# Designing a minibinder around a tryptophan on a putative zinc-binding protein

A tryptophan sits on a helix of our target, a putative zinc-binding protein from an uncultured Methanospirillum species. Its broad ring has glutamates to one side and a lysine next door, offering a binder both greasy surface and charged partners. The structures and binding changes described here are all computer predictions, not measurements.

Target sequence: MMAEQPLCSCAGGDASRIIFPCGGQANTGQISNRVAIQLEEEGYGKFSCTTLLISSEDLVKKAASMDAVIAIDGCDKACARKIAEMVGVPVYQHIMIPDLGVEKKTGDRSFTQEEVESIASAAWKGERILSASQKGSTCSFQGCRCTRE

Starting binder, 75 residues: NNMELIRILLARLERRFYRTLLRPDGTPQQIRQLFEEFVEYVRGRFSPAEVEIARRAAEAIRLEVIGLLEEKKAQ

In silico complex, binder last:
């Protein structure tokens, strides 16, 4: 007997995840794209086009069907998160790159691989914290599939 | 530089540990396997002194993650 999906779990290694990076012009926006690609390569989730959420009902439906929607923002305006919420797609994990210690630099898009790696690590470590916060009873944050069932 | 590369490799190893930790069927043996593969990989690419630095850092991460895995299983 192999489970194709985890039983009611707000988090888990087999969870289906979709990732929407902001892709903004500054270094942190460019990092958001690179992190999304790296996370997809590592099996964390599927990298998808954030702006397509505005014009694709199929993508909105797909994102709504996923166990977890991840938004990665390099801008303090949180554009990726706002786009998802605008079209009714709840965000399970929000990564704000500047809050993780990578300073936004306007006009200089340069960044290091170590910066990309640190943000990717924050995604994996954040998932453990999110899943642990749910173990005592109910899932209480928006987008948790346990509460929708 | 070599230490920058080692830090990148350690970050990637740590994420592989977390991927295992997050699976419902993750085991300490799987984490040990990842650790051993990492040590073999760095031994082929770096000086003995650099390998020992990388190994010690990886071992610290492994022990932390094993503790988290044991905590998870006790739930």
């Amino acid at each position: 007997m192999m489970a194709e999906q985890p039983l009611c779990s707000c988090a888990g290694g087999d969870a289906s995840r979709i990732i929407f990076p902001c892709g903004g012009q500054a270094n942190t926006g460019q990092i958001s794209n690179r992190v999304a690609i790296q996370l997809e390569e590592e099996g964390y989730g599927k990298f998808s086009c954030t702006t397509l959420l505005i014009s694709s009902e199929d993508l909105v439906k797909k994102a709504a069907s996923m166990d977890a929607v991840i938004a990665i923002d390099g801008c303090d305006k949180a554009c990726a998160r706002k786009i998802a919420e605008m079209v009714g797609v709840p965000v399970y994990q929000h990564i704000m790159i500047p809050d993780l210690g990578v300073e936004k630099k306007t006009g200089d898009r340069s960044f290091t691989q170590e910066e990309v790696e640190s943000i990717a690590s924050a995604a994996w470590k954040g998932e453990r914290i999110l899943s642990a916060s749910q173990k005592g009873s109910t899932c209480s944050f928006q987008g948790c599939r346990c509460t929708r069932e | 530089n070599n230490m920058e590369l080692i830090r990148i490799l350690l970050a990637r190893l740590e994420r592989r540990f977390y991927r295992t930790l997050l699976r419902p069927d993750g085991t300490p043996q799987q984490i040990r396997q990842l650790f051993e593969e990492f040590v073999e990989y760095v031994r082929g690419r770096f000086s003995p002194a650099e390998v020992e630095i990388a190994r010690r850092a990886a071992e610290a991460i492994r022990l932390e993650v094993i503790g988290l895995l044991e905590e998870k299983k006790a739930q």

The binder's first helix supplies most of the starting contacts. Its Arg7 and Arg12 pair with target Glu114 and Glu117, while its Arg15, Tyr18, Arg19 and Leu22 gather around the tryptophan, Trp124. Each candidate makes one replacement in the best design so far and is compared with that design.

## R19M

Methionine at position 19, in the binder's first helix, is expected to hurt binding badly. Arg19 lies against target Trp124 and hydrogen bonds to the backbone of Glu42. Methionine touches both, plus target Leu7, but cannot donate that bond, and the binder shifts. Even a new backbone hydrogen bond from binder Ala11 to target Ser121 apparently cannot make up for the lost polar anchor.

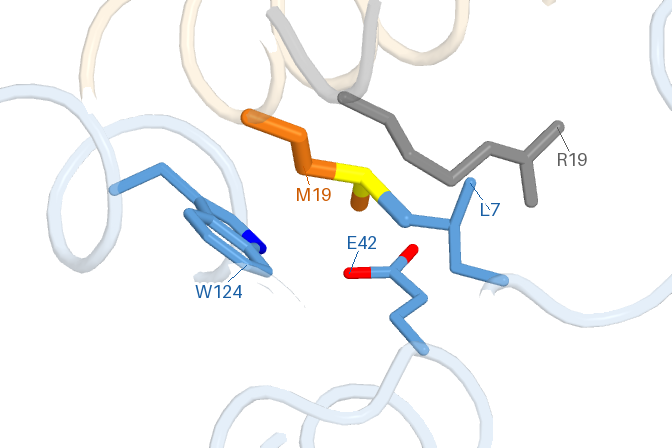
R19M, with the old side chain in gray, the new one in orange, and target Leu7, Glu42 and Trp124 in blue. Throughout, dashed lines are the polar contacts of just the one model drawn; the text goes by what most predictions agree on, which may be fewer bonds.

## R15K

With lysine at position 15 of the same helix, predicted affinity is far lower. Arg15 nestles against target Ala120 and Trp124, forms salt bridges with Glu42 and Glu117, and hydrogen bonds to Ser121 and the Glu117 backbone. The lysine variant has no reliable binding pose. It keeps the charge, so the likely loss is arginine's flat guanidinium group, which can serve several partners at once.

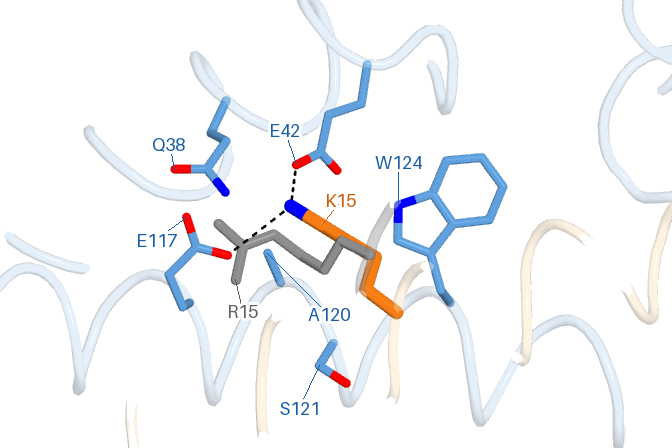
R15K among target Glu42, Glu117, Ala120, Ser121 and Trp124.

## R19Q

Glutamine at position 19 is expected to reduce affinity. It stays against target Trp124 but misses arginine's bond to the Glu42 backbone, perhaps because it is shorter. The binder moves, gaining contacts with target Ser121 and Phe141 while giving up others with Glu114, Glu127 and Arg128.

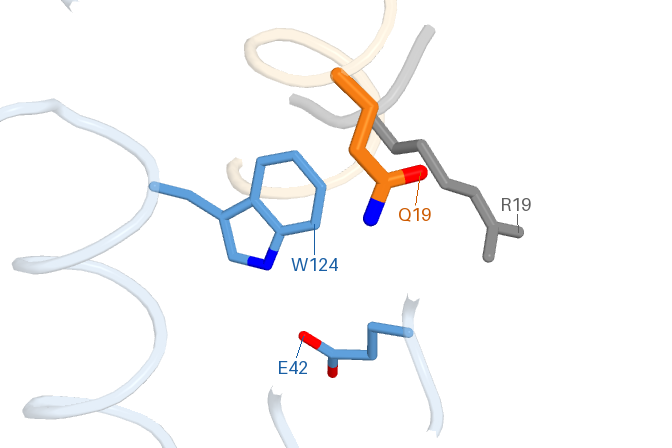
R19Q beside target Glu42 and Trp124.

## R19E

Glutamate at the same position is expected to hurt a great deal. Arginine's contacts give way to a complex that cannot be placed with confidence. A carboxylate cannot donate a hydrogen bond to the target's Glu42 backbone, and nearby acidic side chains probably repel it.

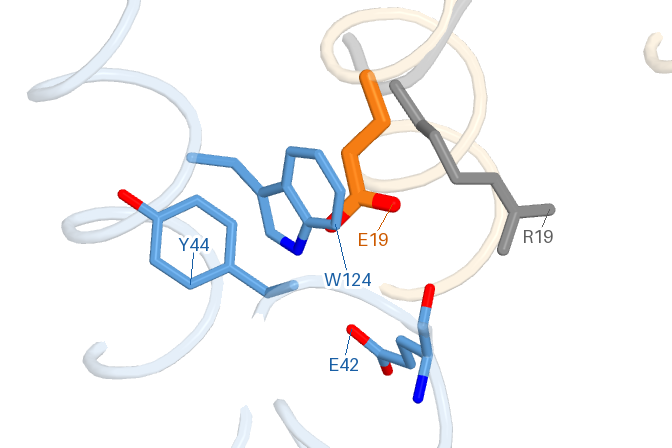
R19E laid onto the earlier design's pose, with target Glu42, Tyr44 and Trp124.

## R19H

Histidine at position 19 leaves predicted affinity about the same. It keeps the Trp124 contact and, in a shifted pose, trades the bond to Glu42 for one to target Asp14. Some contacts with target Glu127 and Arg128 disappear. Together, these variants suggest that position 19 needs a side chain that actually hydrogen bonds to the target, with or without a full positive charge. The starting design remains the best so far.

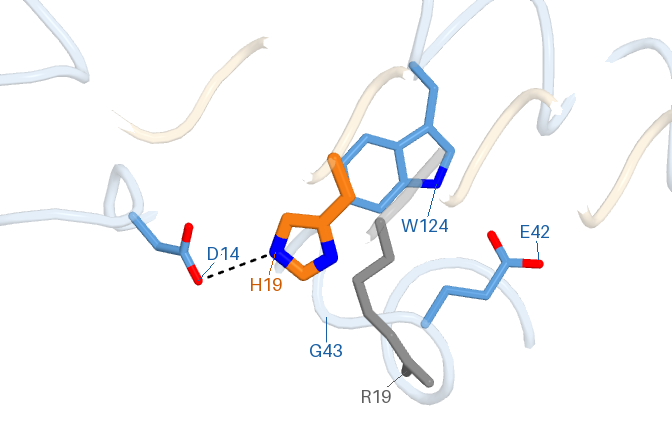
R19H near target Asp14, Glu42, Gly43 and Trp124.

## Y18E

Predicted affinity is much lower with glutamate at position 18 of the first helix. Tyr18 rests against target Trp124, Lys125 and Arg128, whereas the variant finds no dependable pose. An acid might seem a good match for those basic residues, but the aromatic ring's broad surface appears to matter more.

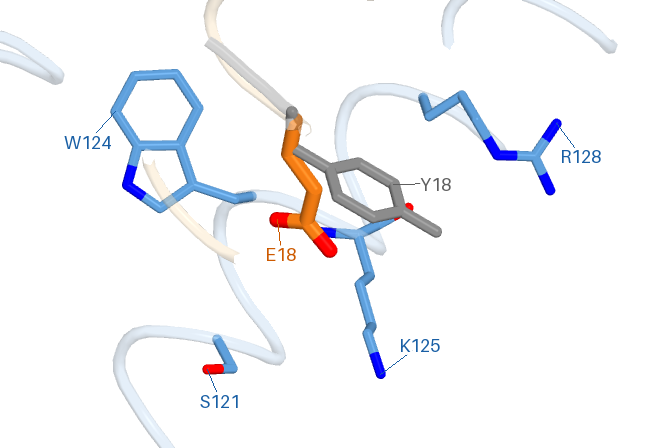
Y18E superimposed on the earlier pose, with target Ser121, Trp124, Lys125 and Arg128.

## A11D

Aspartate in place of the binder's Ala11, midway along the first helix, is expected to reduce affinity sharply. Both side chains only graze target Glu117 and Ser121, so the contacts do not explain the drop. Repulsion from Glu117 is one possibility, and aspartate's poor helix-forming tendency is another.

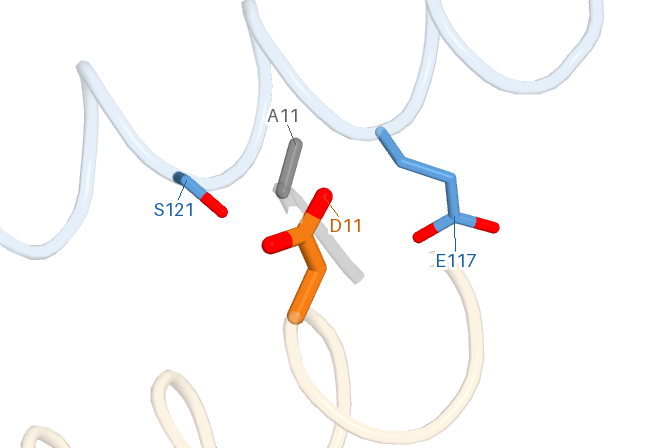
A11D opposite target Glu117 and Ser121.

## R15Q

Glutamine at position 15 is expected to hurt severely. No convincing pose emerges to replace Arg15's network with target Glu42, Glu117 and Ser121. Lysine offers charge and glutamine offers hydrogen bonding, but this spot seems to need arginine's combination of both with a long reach.

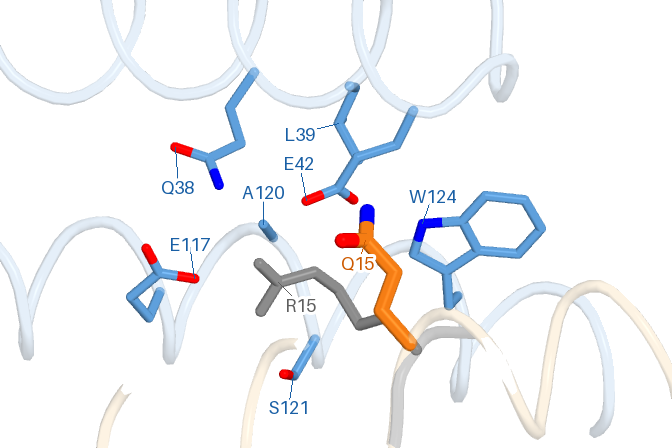
R15Q placed on the earlier pose, among target Glu42, Glu117, Ser121 and Trp124.

## E14A

Replacing the first helix's Glu14 with alanine makes predicted affinity far lower. The glutamate leans on target Lys125 and forms a salt bridge with it, while alanine makes no lasting contact. That charge pair probably secures the binder right beside the tryptophan.

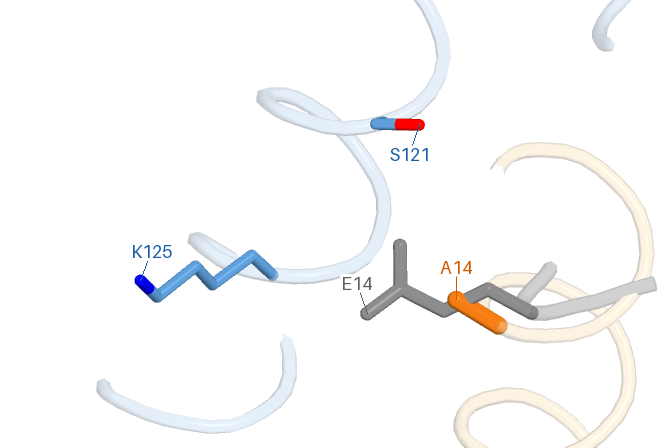
E14A facing target Ser121 and Lys125.

## R12Y

Tyrosine at position 12, also in the first helix, is expected to reduce affinity greatly. Arg12 forms a salt bridge with target Glu117, but tyrosine settles against Glu42 instead. Binder Tyr18 also loses touch with Trp124, and binder Glu4 with Glu114. The cost may therefore combine a missing charge pair with looser packing along the helix.

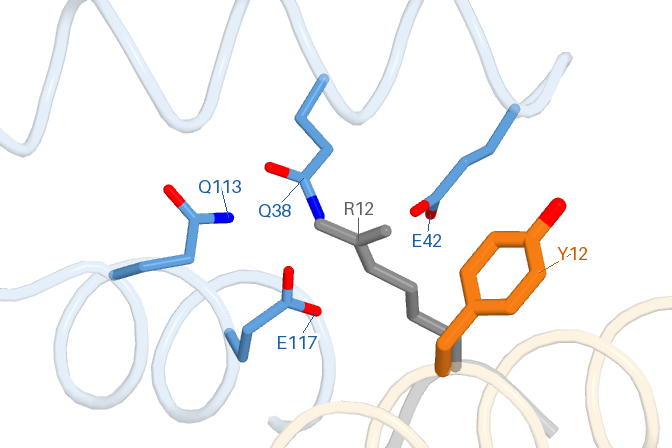
R12Y with target Gln38, Glu42, Gln113 and Glu117.

## E14P

Proline at binder position 14 is expected to hurt heavily. The variant has no trustworthy pose. Like alanine, proline cannot pair with target Lys125, and because it lacks a backbone amide hydrogen, it may also distort the helix.

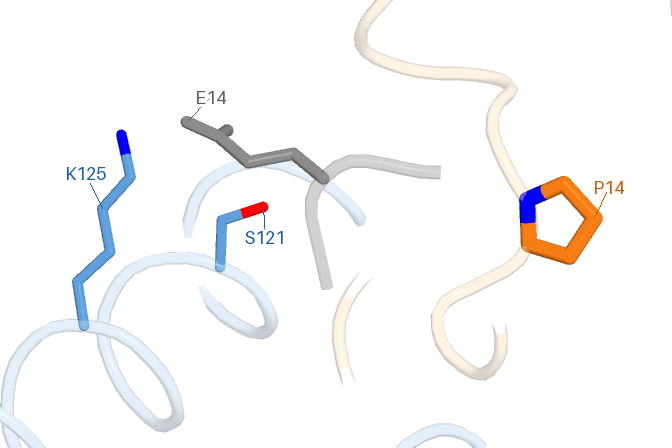
E14P overlaid on the earlier pose, near target Ser121 and Lys125.

## L68K

Lysine at position 68, in the binder's third helix, is expected to enhance affinity. Leu68 touches target Arg128, whereas lysine has no consistent partner. Binder Tyr18 and Leu22 also let go of Arg128, and Leu22 leaves Glu127. Lost contacts do not explain a gain, though lysine may suit a solvent-exposed position better. L68K is carried forward in the new best design so far.

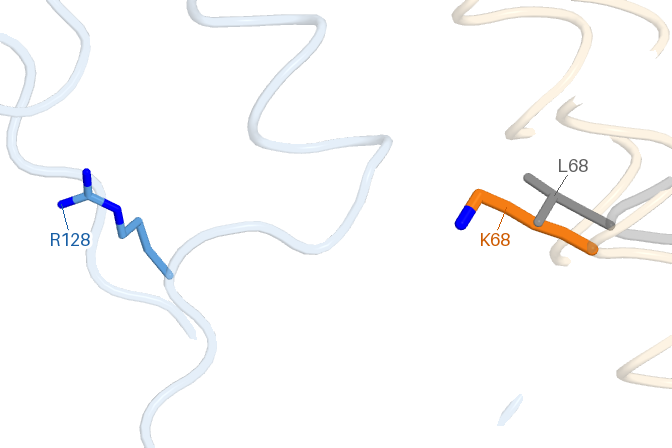
L68K next to target Arg128.

## Y18K

With lysine at position 18, predicted affinity is much lower. Tyr18 now rests on target Trp124 and Lys125, and replacing it again leaves the pose unresolved. Since either charge does badly here, loss of the ring is the likeliest common cause.

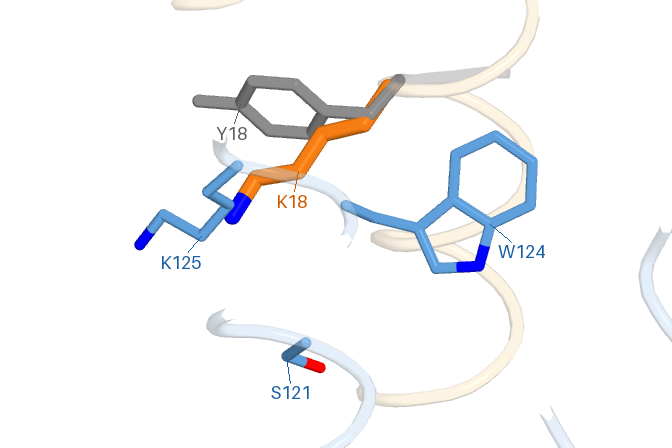
L68K design's pose with Y18K laid onto it, beside target Ser121, Trp124 and Lys125.

## L22K

Lysine at position 22, near the end of the first helix, is expected to make little difference to affinity. Like leucine, it lies against target Trp124, and it adds a hydrogen bond to that residue's backbone. Binder Arg19 gains a salt bridge with target Asp14, and binder Arg23 reaches Gly13. These extra contacts bring no clear predicted benefit, so Leu22 stays.

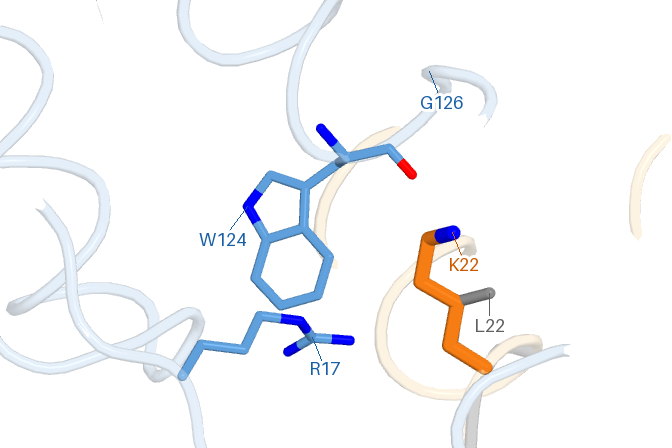
L22K with target Arg17, Trp124 and Gly126, the old binder laid onto the new pose.

## E4V

Valine at position 4, near the start of the first helix, is expected to help. Glu4 sits against target Glu114, putting like charges close together. Valine keeps the contact and presumably relieves the repulsion. The pose shifts too: binder Arg19 forms a salt bridge with target Asp14, and binder Arg23 and Pro24 meet target Gly13 and Gly12, respectively. E4V joins L68K in the best design so far.

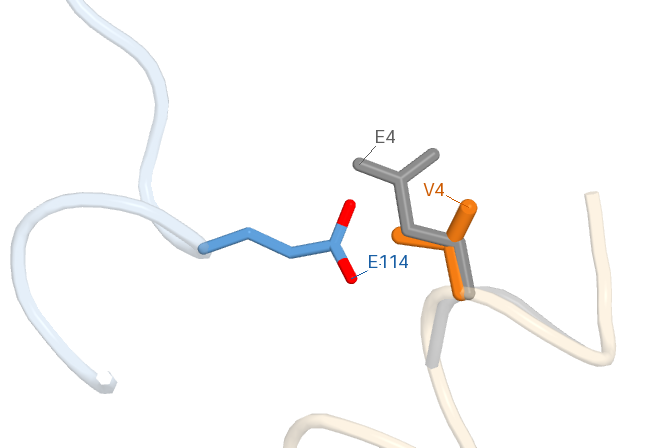
E4V against target Glu114, with the old binder superimposed on the new pose.

## Q75L

Leucine at position 75, the binder's C-terminus, leaves predicted affinity essentially unchanged. Although Gln75 touches target Lys135 in the starting design, it has no stable partner by this stage, and leucine finds none either. The replacement is not kept.

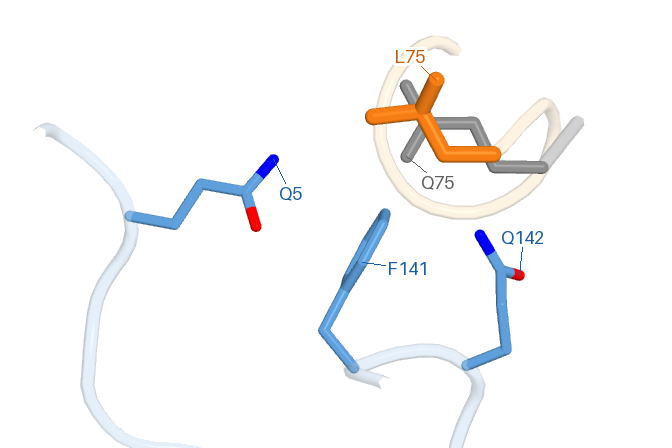
Q75L with target Gln5, Phe141 and Gln142, the old binder overlaid on the new pose.

## The resulting design

The overall best is E4V/L68K, with a confidently modelled interface and predicted affinity far higher than at the start.

Final sequence: NNMVLIRILLARLERRFYRTLLRPDGTPQQIRQLFEEFVEYVRGRFSPAEVEIARRAAEAIRLEVIGKLEEKKAQ

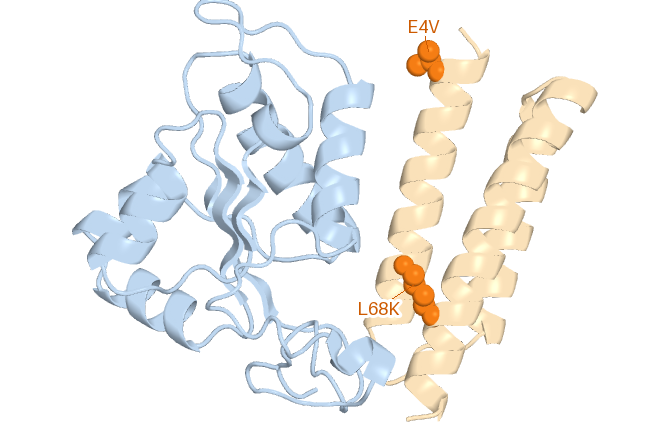
The whole final complex, with the target in pale blue, the binder in pale orange, and the E4V/L68K side chains as orange spheres.

## What this target wants from a binder

The predictions favor a helix that surrounds target Trp124 and matches the charges on either side. Binder position 15 calls for arginine, bridging target Glu42 and Glu117. Position 12 also favors arginine for Glu117, position 14 an acid for Lys125, and position 18 an aromatic ring against Trp124 and Lys125. Position 19 does best with arginine or histidine, hydrogen bonding to target Asp14 or the Glu42 backbone.

Binder Arg7 and Ile8 cover the area around target Glu114, and binder residues 23 to 25 meet the target loop running from Ser9 to Asp14, though no candidate tests these positions. There is room for variation at the edges: position 22 accepts leucine or lysine, position 75 accepts glutamine or leucine, and position 68 favors lysine over leucine.

The models argue against acids at binder positions 4, 11 and 19, which all lie near target glutamates. Valine suits position 4, and alanine is best left at 11. They also disfavor a charged side chain in place of Tyr18 and a proline in the middle of the binding helix.